# Design review: a nanobody against fatty-acyl-CoA synthase

Target, a fatty-acyl-CoA synthase from the Terrabacteria group (possibly a single domain): MIITGGENVYSPEVERVLAEHPDVADVAVIGVPDDRWGESVKAVVQPVDGHSLDPDDLVAYARRRLAGYKVPRSIDVVAEMPRNATGKILKKVLRHPYWPDRAI

Starting nanobody (VHH): QVQLVESGGGLVQPGGSLRLSCAASGFSPDEEIVLGMGWFRQAPGQGLEAVAAIGIIIIRTYYADSVKGRFTISRDNSKNTLYLQMNSLRAEDTAVYYCAAKGYIIDEEGKVTTYWGQGTLVTVSS

Co-folded model of the target and the binder:
Amino acid sequence: MIITGGENVYSPEVERVLAEHPDVADVAVIGVPDDRWGESVKAVVQPVDGHSLDPDDLVAYARRRLAGYKVPRSIDVVAEMPRNATGKILKKVLRHPYWPDRAI
Amino acid sequence: QVQLVESGGGLVQPGGSLRLSCAASGFSPDEEIVLGMGWFRQAPGQGLEAVAAIGIIIIRTYYADSVKGRFTISRDNSKNTLYLQMNSLRAEDTAVYYCAAKGYIIDEEGKVTTYWGQGTLVTVSS
Repeated sequence: MIITGGENVYSPEVERVLAEHPDVADVAVIGVPDDRWGESVKAVVQPVDGHSLDPDDLVAYARRRLAGYKVPRSIDVVAEMPRNATGKILKKVLRHPYWPDRAI
Repeated sequence: QVQLVESGGGLVQPGGSLRLSCAASGFSPDEEIVLGMGWFRQAPGQGLEAVAAIGIIIIRTYYADSVKGRFTISRDNSKNTLYLQMNSLRAEDTAVYYCAAKGYIIDEEGKVTTYWGQGTLVTVSS
């Protein structure tokens, strides 16, 4: 459950919508800290091999299919989704602070 | 076992350039995810300062304000090697430079560990 601007967002709902996009091979939807919204919705996507993925196109795709507050405010692209031995996506890895915002 | 080995340090005049390398080995992809790598430095009598870093899963770069525009971090994925290109060097860049890597242990707890190299000395002097 992601809470953005006081609204509840169910990440599996957003994930199902984004996973239908023809250039998306895999997707994880997470909440990230946001000074304006408390949390903002971020989609982390792995493109289909050999495809390019335009983040603006993916946002537009989501906007046509989801209520506005559920639409990701940011997109990250990964080459390969991080998973544990049971195949579970490691959302903690995707949320972990990265540079330039944090020192190691 | 994880090892980080720095090279490329030395003596250089102000305005000169050096390229540091950090060879990383010993990570088991089944057991650990490298989140990021970076360069830190310590001048004599001073604390450790983050210089530059690069994320591995989500590629982002960080530079300390003191080095922006002069230093460039990069990584060669095929060789597990991190680089720091240092241009327009100044006396205040004199320090031991350490490579570091942040690893996420793949288990239910999700521990994060920082690995450090031994350091390479950079001296910028006339």

The site lies toward the target's C-terminal end. Its helical residues K92, V93, H96 and Y98 are flanked by D76 on a strand and by N84 and I104 in loops, with W99 and P100 also contacted at the start. All three binder CDRs take part. Numbering is sequential along each chain and follows no antibody scheme.

Every structure, gain, loss and tie described here is computed rather than measured. Each variant is built on the incumbent, the best design so far, and compared with it.

## CDR2 and CDR1 at the edge of the site

After I to Y at position 54, the predicted affinity for the target is about the same. In CDR2, I54 only grazes target W99, and the tyrosine finds no stable partner, so the position appears to contribute little. The starting design remains the incumbent.

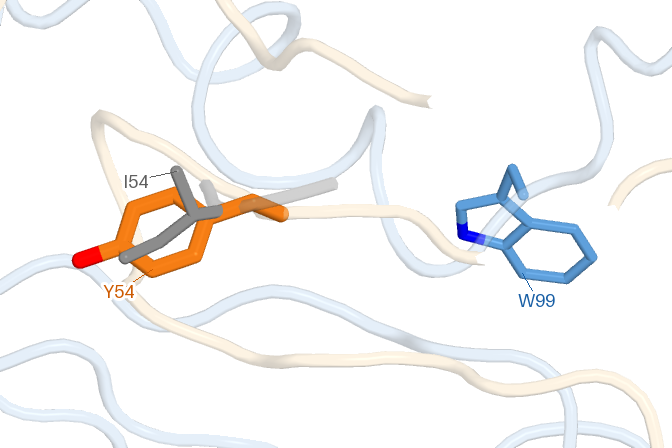
I to Y at position 54 beside target W99, with the old side chain in gray, the new one in orange and the target in blue. Throughout, dashed lines are the polar contacts of just the one model drawn; some don't hold up in repeat predictions, and the text doesn't count them.

In silico, G to K at position 38 lowers affinity relative to the incumbent. The CDR1 glycine has no lasting target contact, whereas lysine lies against target I104 and hydrogen bonds to its backbone. The pose shifts, suggesting that making room for lysine costs more than these contacts return.

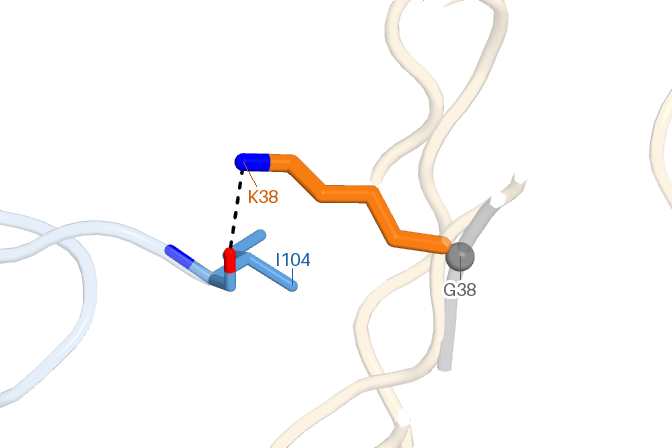
G to K at position 38, with target I104.

## CDR3 and CDR1 along the target's tail and helix

Predicted binding after K to E at position 102 is stronger. The CDR3 lysine rests only on target I104. In a shifted pose, glutamate contacts target H96, A103 and I104, hydrogen bonding to H96 and the A103 backbone. Binder R60 gains a hydrogen bond to the target's P97 backbone, while binder I58 leaves target Y98. Either the new bonds or the removal of a positive charge near target R102 could account for the gain. The edit is carried forward.

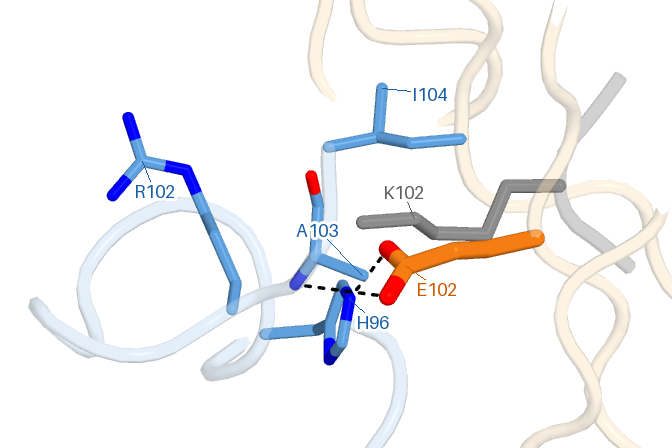
K to E at position 102, with target H96, R102, A103 and I104.

For I to T at position 33, the computed result is a loss of binding. In CDR1, I33 lightly touches target P82, L90 and V93, and threonine keeps no steady contact. Even loose cover over this nonpolar patch seems useful.

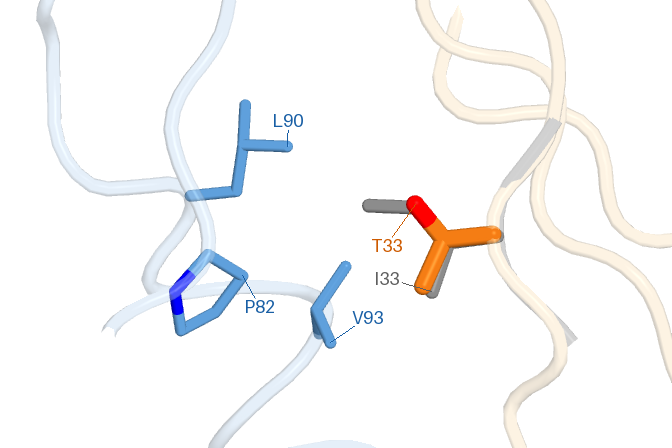
I to T at position 33, with target P82, L90 and V93.

After E to A at position 102, the modelled affinity is about the same. Alanine retains contact with target I104 but gives up H96 and A103, hydrogen bonds included. The earlier gain may therefore owe more to removing lysine than to glutamate's bonds. The incumbent keeps E102.

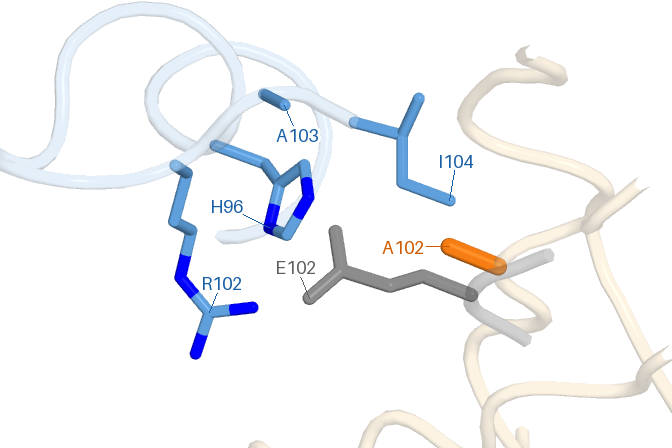
E to A at position 102, with target H96, R102, A103 and I104.

## CDR2 beside target D76 and P97

In silico, I to L at position 58 with G to N at position 110 reduces affinity sharply. Binder I58 sits against target D76 and P97, and leucine adds V78 and Y98. In CDR3, asparagine replaces glycine's backbone hydrogen bond to target K92 with simple packing. Binder R60 trades its bond to target P97 for a salt bridge with D76 and a hydrogen bond to Y98, but nears the target's positively charged K42. Added contacts do not ensure a better fit, and neither edit can be blamed alone.

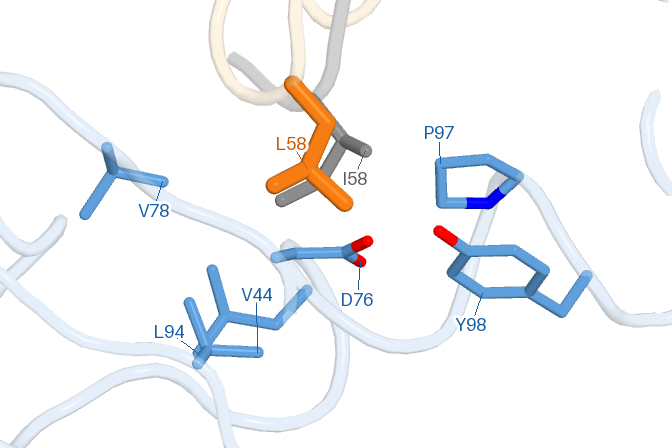
I to L at position 58, with target D76, V78, P97 and Y98.

Binding after I to N at position 58 and Y to L at position 104 is predicted to be much weaker. The edits replace the hydrophobic group on target D76 and P97 and the CDR3 ring on target K92 and V93. The variant cannot be placed reliably on the target, so there are no new contacts to interpret.

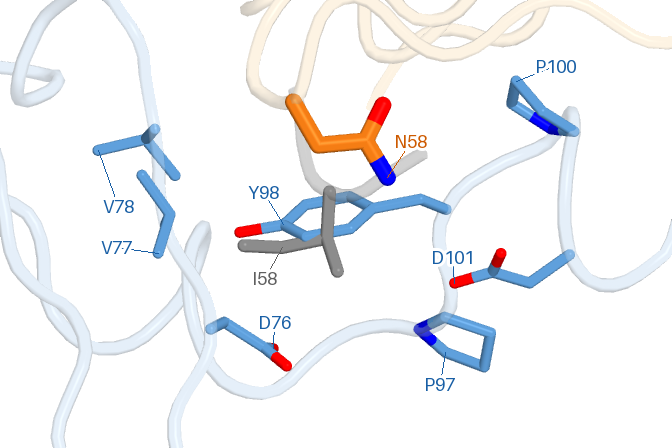
I to N at position 58, with target D76, V78, P97 and Y98.

For M to Q at position 37 with I to E at position 58, the computed result is a large loss. In the incumbent, M37 of CDR1 just brushes target I104. Glutamate at binder position 58 could be repelled by target D76, but this is conjecture, since the edits come together and the binding geometry is again uncertain.

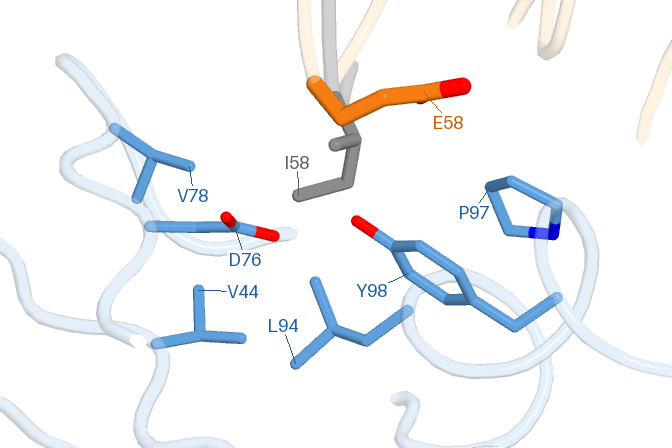
I to E at position 58, with target D76, V78, P97 and Y98.

## CDR1 at target I104 and CDR3 at target K92

After G to A at position 36, the predicted affinity is higher. The CDR1 glycine hardly reaches target I104, while alanine settles against it. The added methyl group plausibly fills a small gap beside that hydrophobic residue. A36 joins the incumbent.

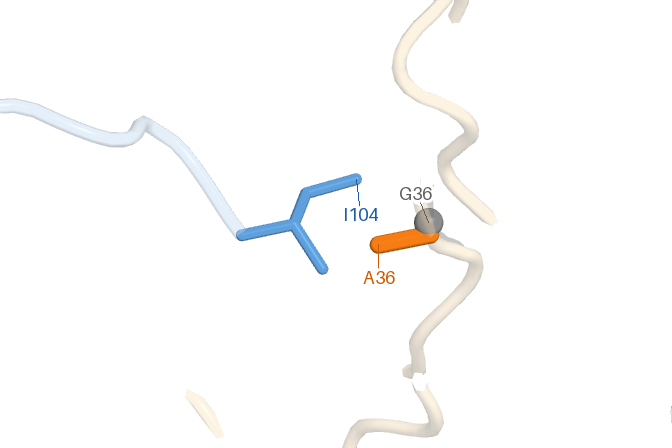
G to A at position 36, with target I104.

In silico, Y to F at position 104 with G to E at position 110 improves on the incumbent's affinity. Phenylalanine keeps the ring on target K92 and V93 and adds L90, a nonpolar neighbor that may favor losing the hydroxyl. Binder E110 preserves the backbone hydrogen bond to target K92, and its charge may suit that lysine, although no salt bridge appears. Both edits are carried forward, with their separate contributions unknown.

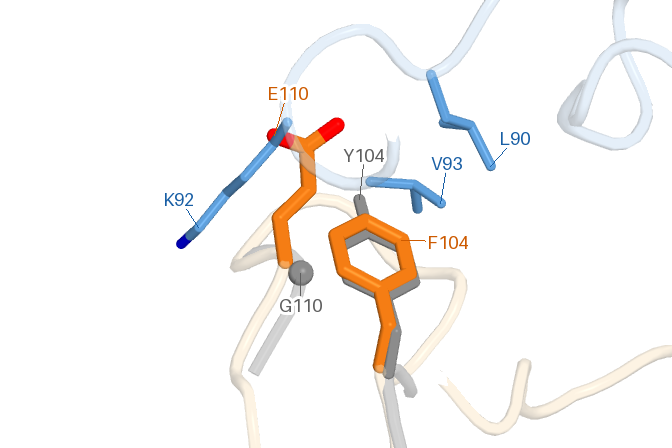
Y to F at position 104 and G to E at position 110, with target L90, K92 and V93.

## The three CDRs around target H96 and P97

Modelled binding after L to T at position 35 and I to L at position 58 is much weaker. In CDR1, L35 covers target V93 and H96, whereas threonine only skims V93. Binder L58 keeps target D76 but exchanges P97 for Y98. Nearby packing rearranges too: binder I57 loses target V93, and binder F104 swaps target L90 for H96. Either edit could be responsible.

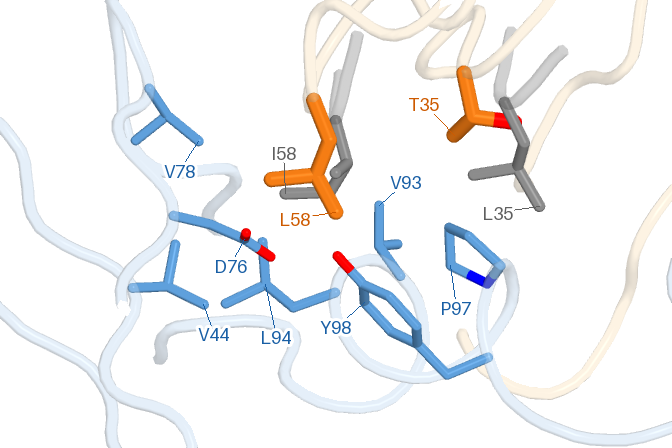
L to T at position 35 and I to L at position 58, with target D76, V93, P97 and Y98.

For E to K at position 102, the predicted result is a large loss of binding. Glutamate by now hydrogen bonds to target H96 and the backbones of A103 and I104. Lysine replaces all of this with a salt bridge to target D101, which apparently does not compensate for a poor fit beside the tail.

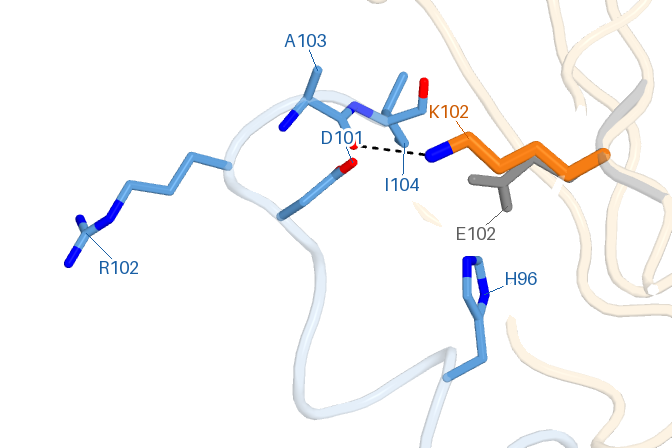
E to K at position 102, with target H96, D101, R102, A103 and I104.

After I to N at position 58 alone, the computed affinity is much lower. Asparagine leaves target D76 and P97 for Y98. Binder I57 also loses target P82, binder R60 its bond to target P97, and binder E102 its packing against target H96. Isoleucine thus seems to help seat residues well beyond its own patch.

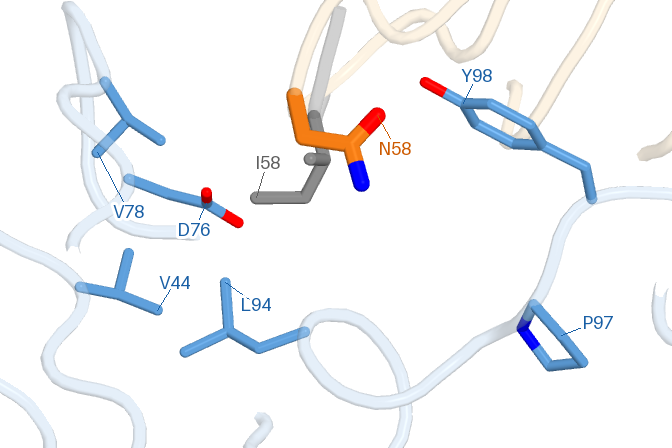
I to N at position 58, with target D76, V78, P97 and Y98.

In silico, E to W at position 102 drops affinity far below the incumbent's. Tryptophan touches only target I104, and the pose moves. Binder A36 comes off target I104, binder I58 and R60 both lose target P97, and R60 approaches the like charge of target K42. Since alanine is tolerated here, bulk is a likelier cause than the missing glutamate bonds.

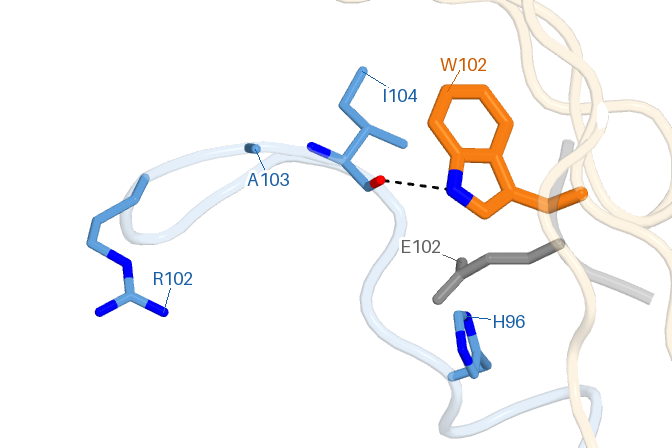
E to W at position 102, with target H96, R102, A103 and I104.

Binding after L to N at position 35 is expected to be much weaker. Asparagine makes only glancing contact with target V93 and H96, where leucine fits closely. Binder R60 loses its bond to target P97, and binder E102 its packing against target H96 and A103. A polar amide appears to be a poor substitute for leucine's nonpolar surface, despite similar branching.

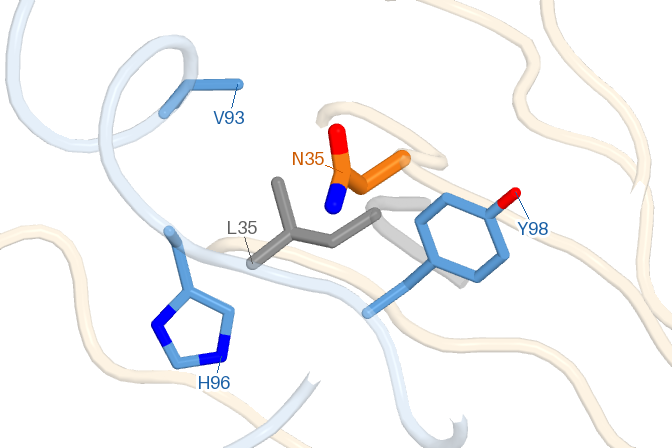
L to N at position 35, with target V93, H96 and Y98.

For L to T at position 35 alone, the modelled result is a large loss. The shorter side chain scarcely reaches target V93 and misses H96. Binder F40 and F104 lose target I104 and L90 respectively, and binder E110 loses its bond to target K92. Threonine is therefore enough to cause a loss like that seen when it is paired with L58.

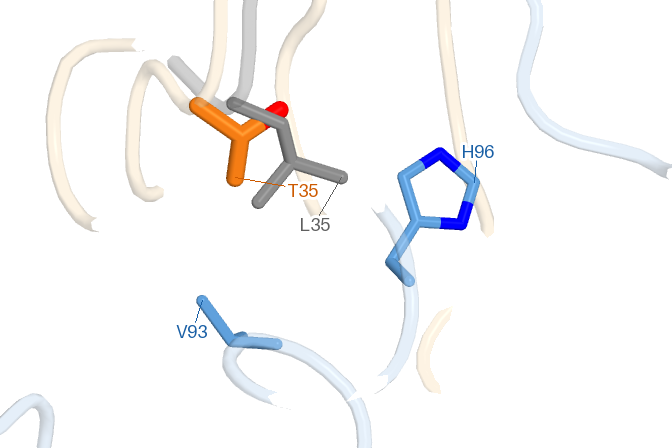
L to T at position 35, with target V93 and H96.

After V to E at position 112, the predicted affinity is lower. The CDR3 valine lies against target H96, while glutamate only brushes K92 and H96. Binder I33 gains contact with target V93, but this does not seem to replace compact nonpolar packing on the histidine.

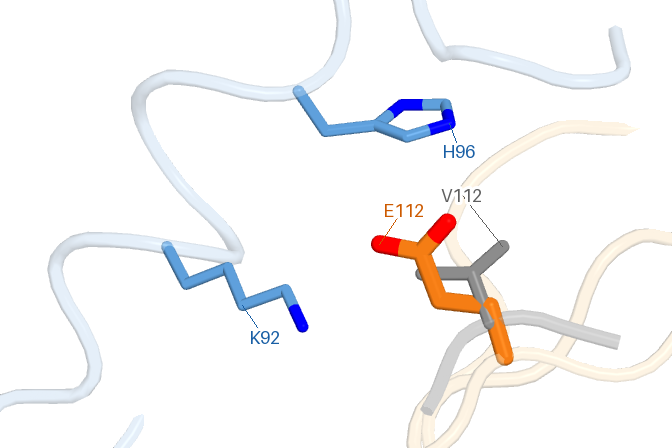
V to E at position 112, with target K92 and H96.

## The whole interface

The best design carries G to A at position 36, K to E at position 102, Y to F at position 104 and G to E at position 110. It is predicted to bind far better than the start, and its interface is modelled with confidence.

Final sequence: QVQLVESGGGLVQPGGSLRLSCAASGFSPDEEIVLAMGWFRQAPGQGLEAVAAIGIIIIRTYYADSVKGRFTISRDNSKNTLYLQMNSLRAEDTAVYYCAAEGFIIDEEEKVTTYWGQGTLVTVSS

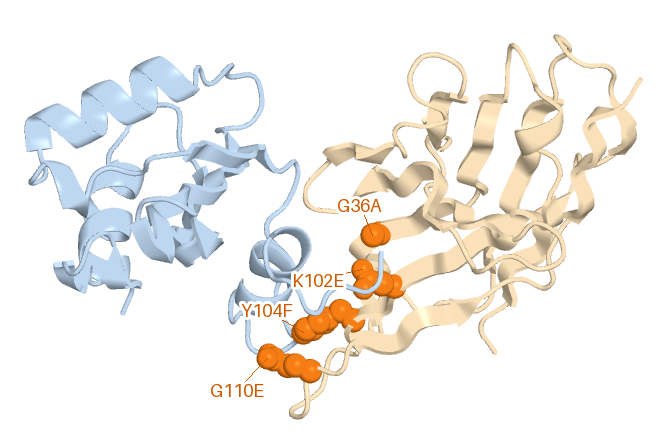
The final complex, with the target in pale blue, the binder in pale orange and side chains that differ from the start as orange spheres.

The predictions favor nonpolar cover along the target's helical stretch, above all binder L35 on target V93 and H96, and binder I58 on target D76 and P97. Binder I33 and V112 give further hydrophobic support, and the small A36 suits target I104. Binder F104 and E110 are favored as a pair around target K92. Binder position 102 accepts glutamate or alanine, and R60's hydrogen bond to the target's P97 backbone is worth watching, though no edit tests it directly.

On the binder, the predictions argue against threonine or asparagine at 35, asparagine at 58, and lysine or tryptophan at 102. Threonine at 33, lysine at 38 and glutamate at 112 carry smaller predicted costs. Leucine and glutamate at 58 appear only in paired edits that fare badly, so isoleucine remains the best-supported choice there.